Target: acyl-ACP desaturase from Bacteroidota, possibly a single domain of it.

Target sequence: MGTGSDPYRSFVYTSFQELATNVSHRRVASLSKKSGNHLLAKMCGLVAADEARHANAYKHFVTRIFELDPSEMMLAFEDMMKRKIVMPAHFLRESGMKISELWAHFSDAAQRCMVYTTQDYIDILISLIKEWGIEEISGLNNEAEKARDYLMNLPQRLQRLSERIKIPEKQYEFKWLSV

Starting nanobody, numbered sequentially along the chain: DVQLVESGGGLVQAGGSLRVSCAASGRTPLIILQGWFRQAPGKEREFVAAITIFTDSTYYADSVKGRFTISRDSAKNTVYLQMNSLKPEDTAVYYCAALSYDPGGGGTSFGLKIYWGQGTQVTVSS

Here is the predicted structure of the unmutated complex.
Amino acid sequence: MGTGSDPYRSFVYTSFQELATNVSHRRVASLSKKSGNHLLAKMCGLVAADEARHANAYKHFVTRIFELDPSEMMLAFEDMMKRKIVMPAHFLRESGMKISELWAHFSDAAQRCMVYTTQDYIDILISLIKEWGIEEISGLNNEAEKARDYLMNLPQRLQRLSERIKIPEKQYEFKWLSV
Amino acid sequence: DVQLVESGGGLVQAGGSLRVSCAASGRTPLIILQGWFRQAPGKEREFVAAITIFTDSTYYADSVKGRFTISRDSAKNTVYLQMNSLKPEDTAVYYCAALSYDPGGGGTSFGLKIYWGQGTQVTVSS
């Protein structure tokens, strides 16, 4: 019965996305405060606080699922990381994956302004591996053991990749709908 | 353009109630937070209340907690602020605000921009 893994994938996605947007909005709030835009800083801070609460809830759901259904939860985590969820455009281009023009534009701008970077992506992955205790989970079948091995090695692989991206990246043209 | 239009302001006696509305029109790529700020004469604009669009979580300034309630009607693109137990200190121009991603909108805030309404006067008499 593979029907239980769809919500599992959704919980991984939401955990990761909320952490990524939390990081981004906290940094925009900090930068806005430094530039004197206190109203923008306030609003971004409220959004970031909400994202942190939401991320913590979904992380706890996944922790419980690892206790109850460890093999399927591990496979779902691996699958979502192979789908490169919330991955910065720099990494996506190296993988050969198609990216939307909108995501490419926003992700490249966020990287240049240090709002959401390839290092942040790697750090979020590391934090989830640690939070969910991936290394210590018992009761895995053979397929899930391979998935754990992939996940445990993934941060180092991504770190080596990030070190090879030293040349300024090409910016994508973003078409605006003007009124 | 994106426009936010407030309505429902007016004069009310202390202890009374008033509801202000904020209707959004025009085009905006993604609104993530809507809320209310207010400005009394000679003072800086201050936060009153906000609601997150994806989760409908609500946030209030300490001075209005328990008296004001923010809500929204997504079908009408409208946000409401119900103000109960009004005090003379609540007298201000109330501004609707929306935090949105708007790439290329001229902002220096990494595609994030606040859209502001023109304001609606709320006056609370003693």

All structures and binding outcomes here are computational predictions, and none has been measured.

## Trial 1: L112V

The binder's Leu112, in CDR3, rests against target Val28. With valine there, the modelled interaction gets much weaker, and the starting design remains the parent. The variant cannot be placed reliably, so its contacts are unknown. The shorter side chain may fail to reach Val28.

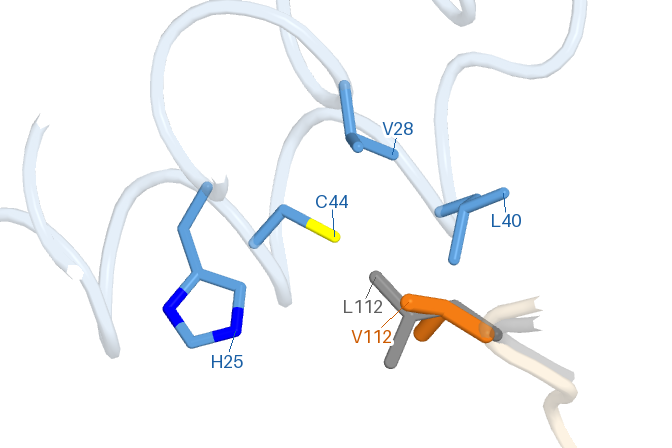
L112V overlaid on the parent's pose, with the old side chain gray, the new one orange, and target His25, Val28, Leu40 and Cys44 blue. The close-ups each come from a single predicted structure, whose polar contacts are dashed; the discussion ignores those that don't recur across predictions.

## Trial 2: T55W

In CDR2, Thr55 hydrogen-bonds to target Asp50 and lies against His54. The tryptophan variant is a better predicted binder and becomes the parent. In a shifted pose, Trp55 gives up Asp50, packs against target Thr14, Glu18, His54 and Tyr58, and hydrogen-bonds to Glu18. The indole probably suits this partly polar patch because it combines a broad face with an NH donor.

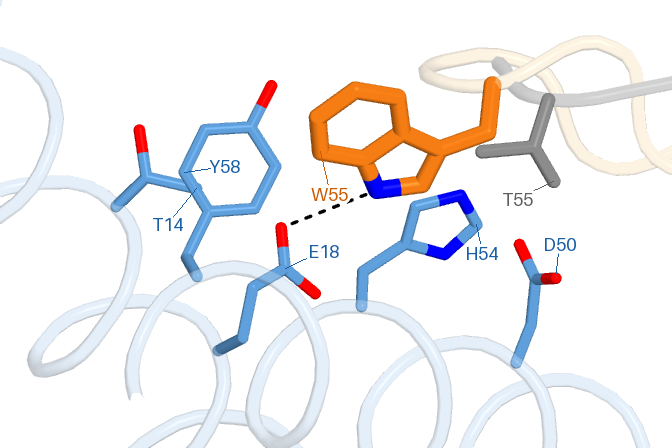
T55W with target Thr14, Glu18, Asp50, His54 and Tyr58.

## Trial 3: Y101M+P103Y

In the parent's CDR3, Tyr101 leans on target Phe106, and Pro103 grazes target His105. Replacing both makes the modelled interaction much weaker, so neither change is kept. Met101 finds no lasting partner, while Tyr103 meets target Leu102 and Phe106. The pose moves, and binder Phe110 leaves target Leu31. Losing either the aromatic ring at 101 or proline's backbone restraint could be responsible.

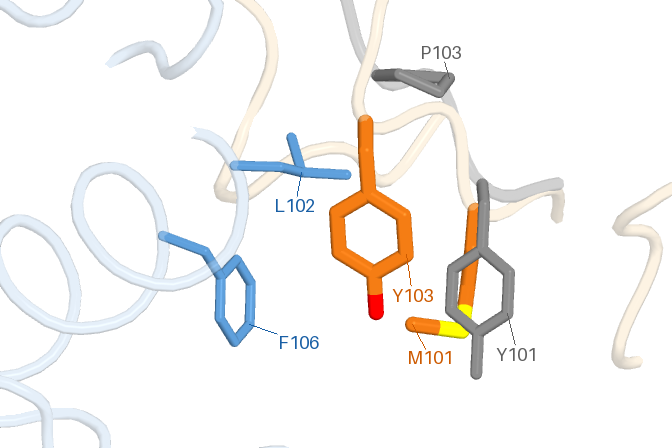
Y101M+P103Y beside target Leu102 and Phe106, with the parent overlaid on the new pose.

## Trial 4: Y59M+F110W

Tyr59 in CDR2 contacts target Leu46 and Asp50, hydrogen-bonding to the latter. Phe110 in CDR3 sits against target Val28, Leu31 and Cys113. The modelled interaction gets stronger, and both replacements are carried forward. Met59 keeps only Leu46, which binder Leu33 now reaches too. Trp110 covers target Val28, Leu31, Ser32 and Val115. A larger ring may fill this mostly nonpolar patch better, though the paired changes cannot be credited separately.

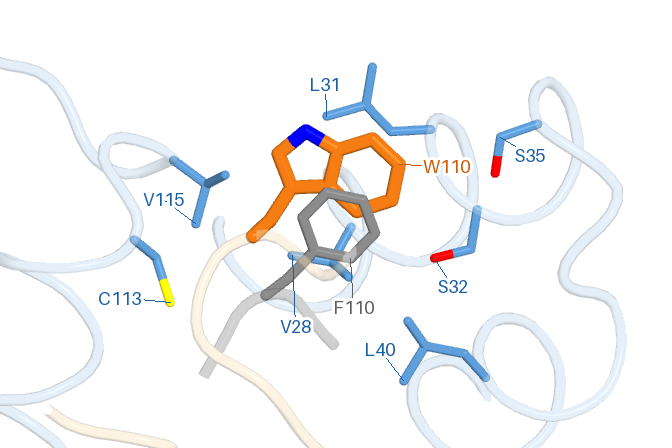
F110W among target Val28, Leu31, Ser32, Cys113 and Val115.

## Trial 5: L99F

Leu99 in CDR3 is seated on target Met43 and Cys44. Phenylalanine makes a far poorer predicted binder and is dropped. The ring adds target Leu40 and Val47 to those partners, but the pose changes and binder Trp110 loses target Ser32. The extra bulk may push the binder out of its fit.

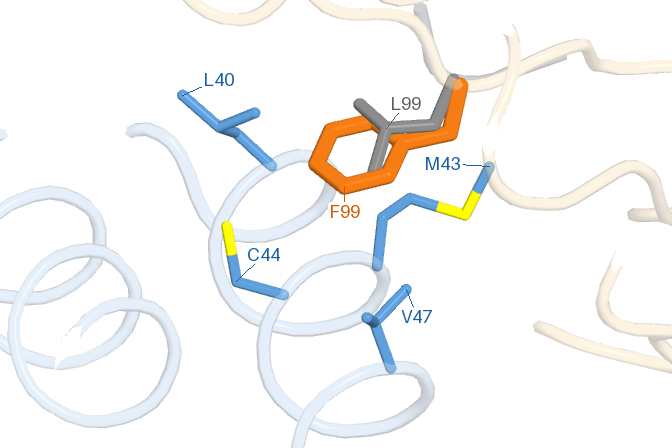
L99F with target Leu40, Met43, Cys44 and Val47, the parent overlaid on the new pose.

## Trial 6: L99E

The same leucine, against target Met43 and Cys44, is exchanged for glutamate. The modelled interaction weakens sharply, and Leu99 stays. No dependable pose emerges. Burying a carboxylate against these nonpolar side chains would probably cost its hydration with little in return.

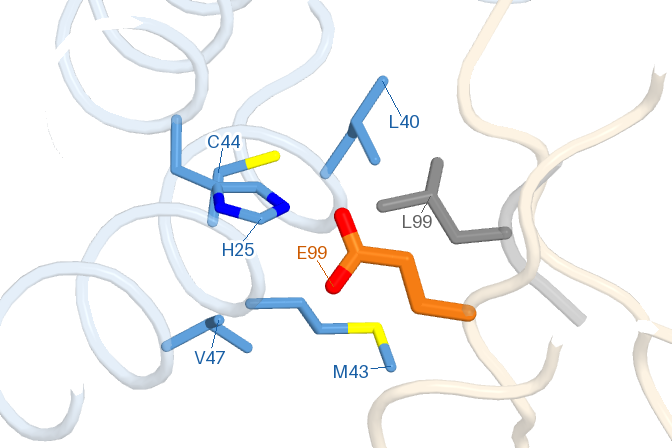
L99E near target His25, Leu40, Met43, Cys44 and Val47.

## Trial 7: M59Y+P103G

Binder Met59 touches target Leu46, while Pro103 has no persistent contact. This pair gives a poorer predicted binder and is set aside. Tyr59 hydrogen-bonds to target Asp50 and Arg53, and Gly103 stays unengaged. In the altered pose, binder Leu33 loses Leu46, and Trp110 trades target Leu31 and Ser32 for Phe106. The hydrogen bonds apparently do not offset that rearrangement, which could stem from the tyrosine or from a more flexible CDR3.

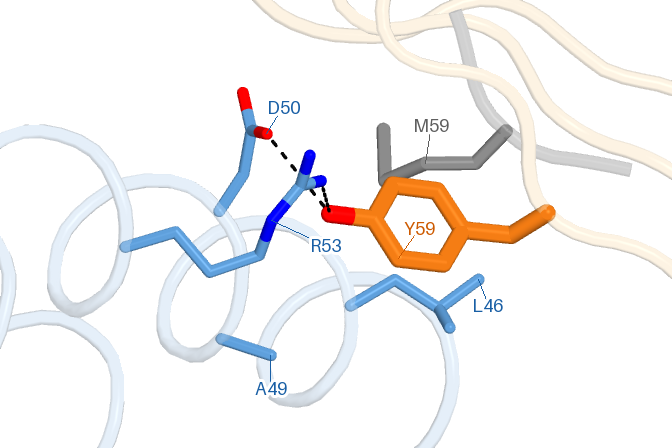
M59Y beside target Leu46, Ala49, Asp50 and Arg53.

## Trial 8: Y101V+P103A

In the current parent, Tyr101 hydrogen-bonds to target His25 and rests on Ala109; Pro103 has no regular partner. The modelled interaction gets weaker, leaving the parent in place. Neither new residue holds a contact, and binder Trp110 slips off target Leu31 and Ser32 as the pose moves. Valine lacks tyrosine's reach and hydroxyl, a plausible cause, although losing proline may also matter.

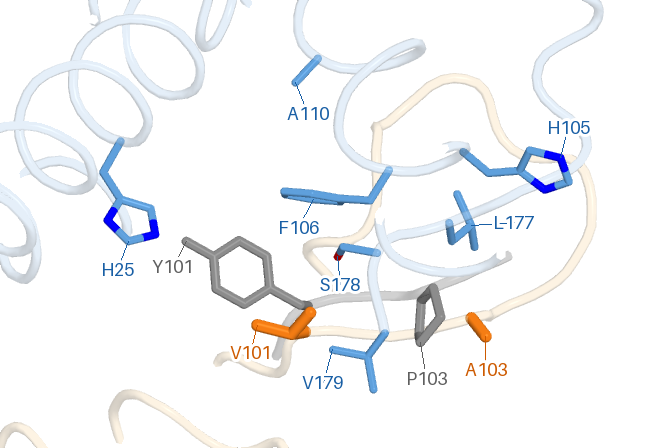
Y101V+P103A with nearby target residues including His25, His105, Phe106 and Ala110.

## Trial 9: F54Y

Phe54 in CDR2 makes no consistent contact with the target. Tyrosine leaves the modelled interaction about the same and is not adopted. It only brushes target Glu18, presumably too lightly to matter.

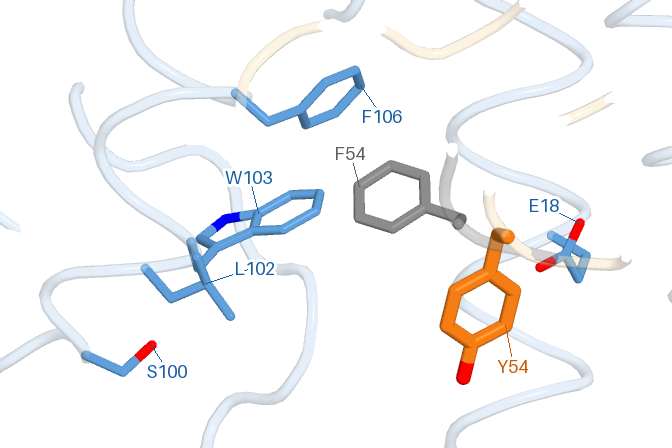
F54Y near target Glu18, Ser100, Leu102, Trp103 and Phe106.

## Trial 10: R27Y+F54P

Neither Arg27 in CDR1 nor Phe54 in CDR2 steadily engages the target. The variant is about as good a predicted binder as the parent, which is retained. Both new residues also lack partners, and binder Leu33 loses target Leu46 without evident cost. These positions seem to lie outside the working interface.

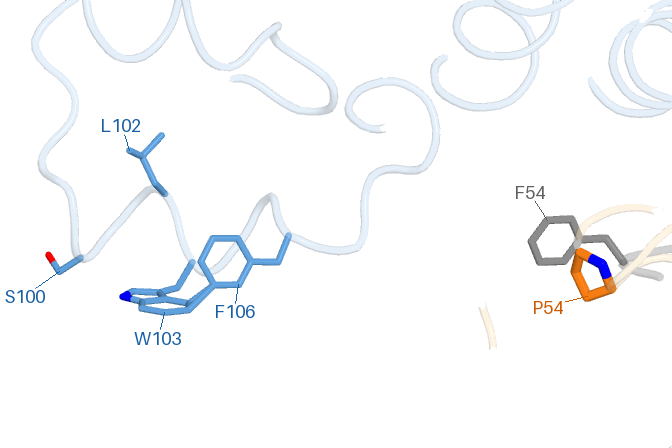
F54P near target Ser100, Leu102, Trp103 and Phe106.

## Trial 11: L30D+I53P

Leu30 in CDR1 and Ile53 in CDR2 both lack stable target contacts. Little changes in the modelled interaction, so the parent stands. Asp30 forms a salt bridge with target Arg112, while Pro53 remains unengaged. A peripheral ion pair may gain little over contact with water.

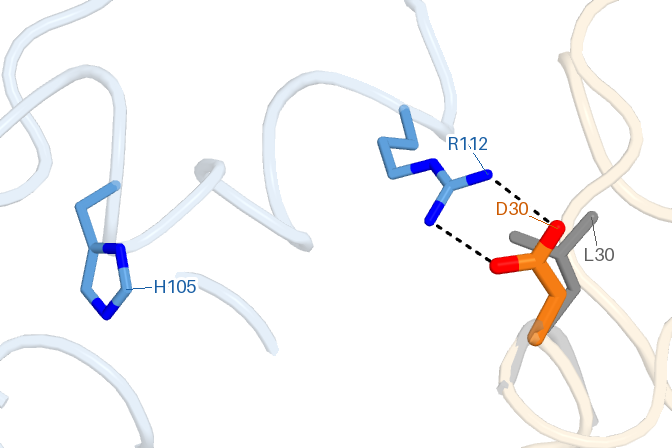
L30D with target His105 and Arg112.

## Trial 12: T28D+S57R

Thr28 in CDR1 has no lasting partner, whereas Ser57 in CDR2 hydrogen-bonds to target Asp50. The result is a much poorer predicted binder, and it is discarded. Asp28 makes no steady contact. Arg57 lies against target Asp50 and Arg53 without serine's hydrogen bond, and the shifted pose brings binder Arg45 onto target Leu39. Repulsion between Arg57 and Arg53 is a likely contributor, though Asp28 is not tested alone.

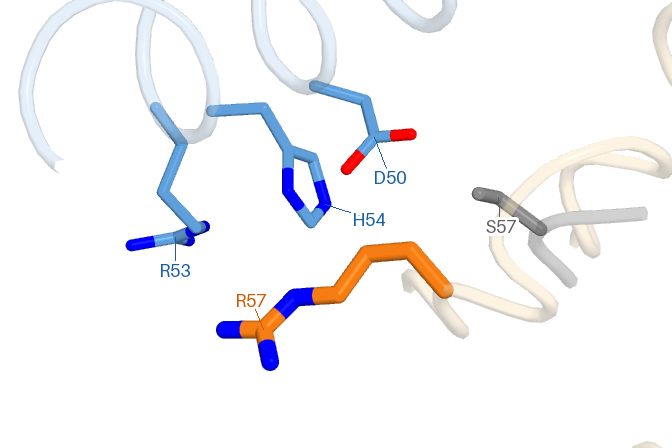
S57R beside target Asp50, Arg53 and His54.

## Trial 13: W55T

Binder Trp55 spans target Thr14, Glu18, His54 and Tyr58 and hydrogen-bonds to Glu18. Returning to threonine makes the modelled interaction weaker, so tryptophan stays. Thr55 touches His54 and bonds to target Asp50, while binder Thr52 loses its own bond to that aspartate. This single reversal supports the idea that the indole's wide coverage matters.

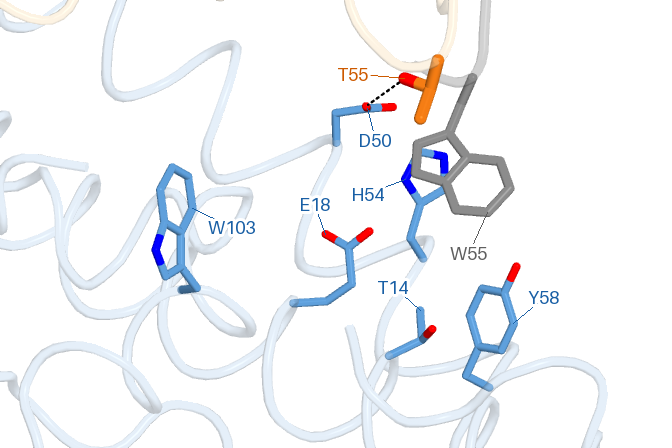
W55T with target Thr14, Glu18, Asp50, His54, Tyr58 and Trp103.

## Trial 14: F54W+S109T

Binder Phe54 has no regular partner, and Ser109 in CDR3 skims target Val28 and Leu40. The modelled interaction is essentially unchanged, and neither replacement is kept. Trp54 finds no steady contact, while Thr109 settles against Leu40. Its added methyl group probably buries too little surface to help.

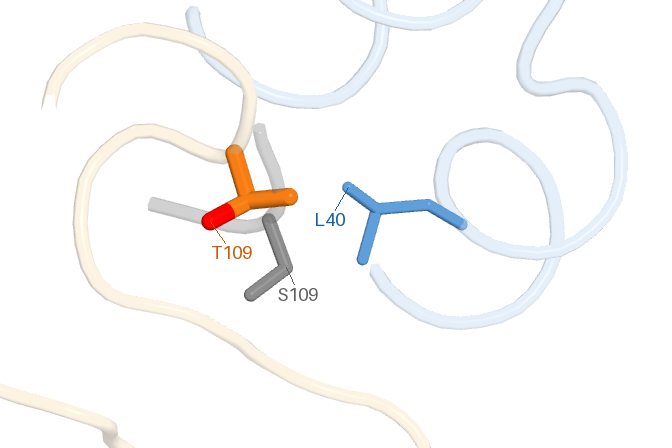
S109T next to target Leu40.

## Trial 15: I32A+L33V

In CDR1, Ile32 contacts target His25 and Val47, and Leu33 contacts target Met43, Leu46 and Val47. Shortening both yields a poorer predicted binder, and the parent is kept. Each new residue reaches only Val47. Reduced coverage of this hydrophobic helix face is the likely reason, though each replacement's share is unknown.

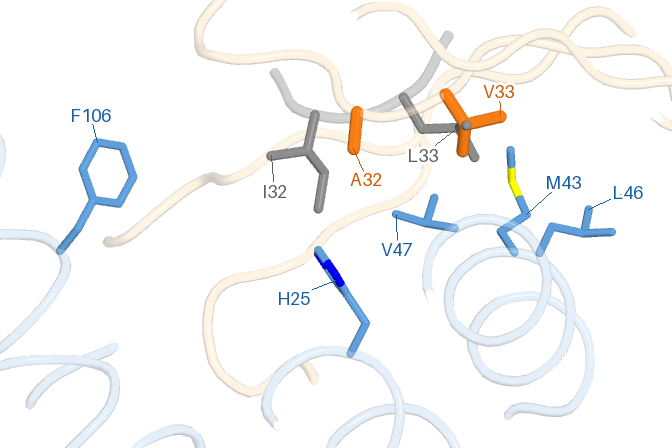
I32A+L33V with target His25, Met43, Leu46, Val47 and Phe106.

## Trial 16: W55V+P103A

Binder Trp55 covers target Thr14, Glu18, His54 and Tyr58, while Pro103 holds no steady contact. The modelled interaction becomes far weaker, and the pair is rejected. Val55 retains only His54, and Ala103 has no partner. With the pose displaced, binder Thr52 loses its hydrogen bond to target Asp50, and Trp110 leaves target Ser32. Valine offers neither a broad ring nor a donor, which probably hurts, but Ala103 may contribute.

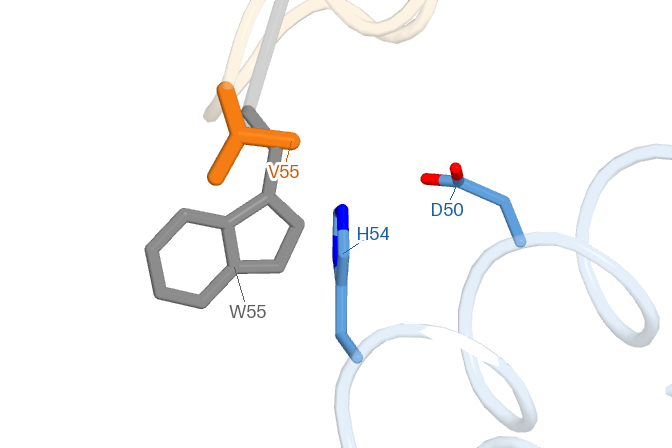
W55V with target Asp50 and His54, the parent overlaid on the new pose.

## Trial 17: Y101L

Binder Tyr101 hydrogen-bonds to target His25 and lies on Ala109. Leucine makes a much poorer predicted binder, so tyrosine remains. Leu101 merely grazes target Phe106, the pose moves, and binder Trp110 loses target Val28, Leu31 and Ser32. This lone replacement suggests that tyrosine holds CDR3 in position in a way that hydrophobicity alone cannot.

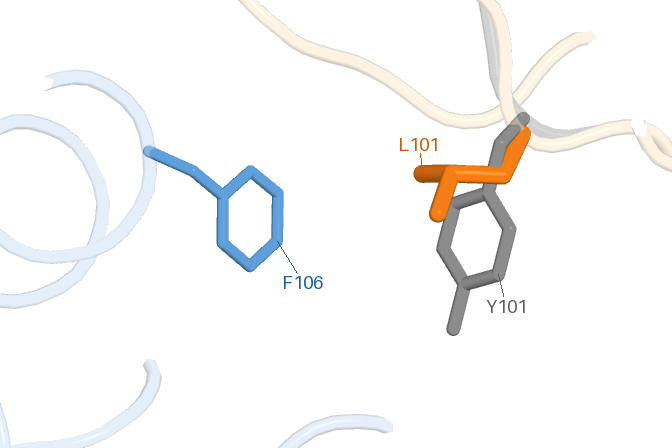
Y101L beside target Phe106, with the parent overlaid on the new pose.

## Trial 18: L33I+M59I

Binder Leu33 lies on target Met43, Leu46 and Val47, and Met59 shares Leu46. With isoleucine at both, the modelled interaction gets weaker, and the parent is unchanged. The new residues keep the same partners, so local contacts do not explain the loss. The pose does shift, with binder Trp110 leaving target Leu31 and Ser32 for Phe106, Ala109 and Ala110. Branching near the backbone may alter the fit.

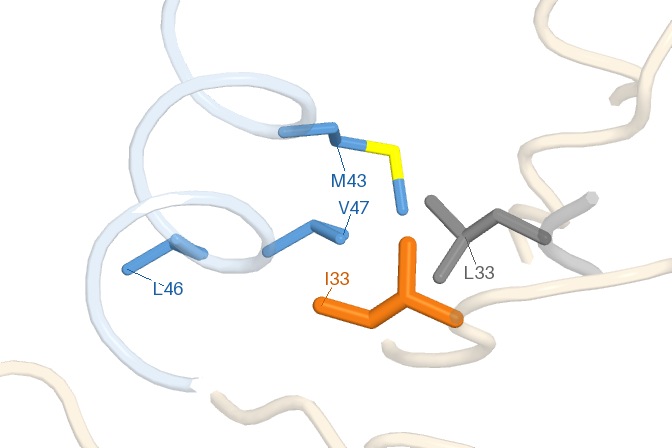
L33I with target Met43, Leu46 and Val47.

## The resulting design

The best design comes from trial 4 and carries T55W+Y59M+F110W. It is a far better predicted binder than the start, and its interface is modelled with confidence.

Final sequence: DVQLVESGGGLVQAGGSLRVSCAASGRTPLIILQGWFRQAPGKEREFVAAITIFWDSTMYADSVKGRFTISRDSAKNTVYLQMNSLKPEDTAVYYCAALSYDPGGGGTSWGLKIYWGQGTQVTVSS

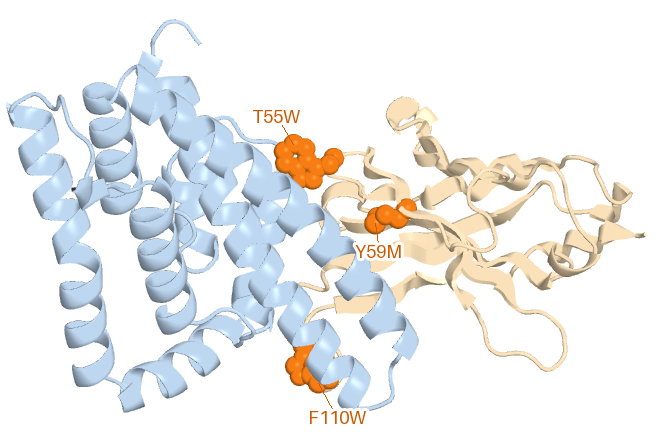
The final complex, with the target pale blue, the binder pale orange and side chains that differ from the start as orange spheres.

## What this target wants

The predictions favor close-fitting hydrophobic coverage of the helical face formed by target Leu39, Leu40, Met43, Cys44, Leu46 and Val47. Binder Ile32, Leu33, Met59, Ala97, Leu99 and Ile114 supply it, along with framework Phe37, Phe47 and Trp116. Leucine is preferred at 99 over a ring or a charge, and at 112, against target Val28, over valine.

Binder aromatics appear to secure the surrounding patches. Trp55 spans target Thr14, Glu18, His54 and Tyr58, and Tyr101 bonds to target His25. Trp110 covers target Val28, Leu31, Ser32 and Val115, though its predicted benefit is seen only together with Met59. Small hydroxyl side chains at binder positions 52 and 57 suit target Asp50.

The predictions argue against aliphatic replacements at 55 or 101, shortening 32 and 33 together, and probably a positive charge near target Arg53. Every variant lacking binder Pro103 does worse, but each carries another change. The replacements tried at 27, 30, 53, 54 and 109 make little difference, and new contacts bring no predicted gain in the variants where Trp110 loses part of its patch.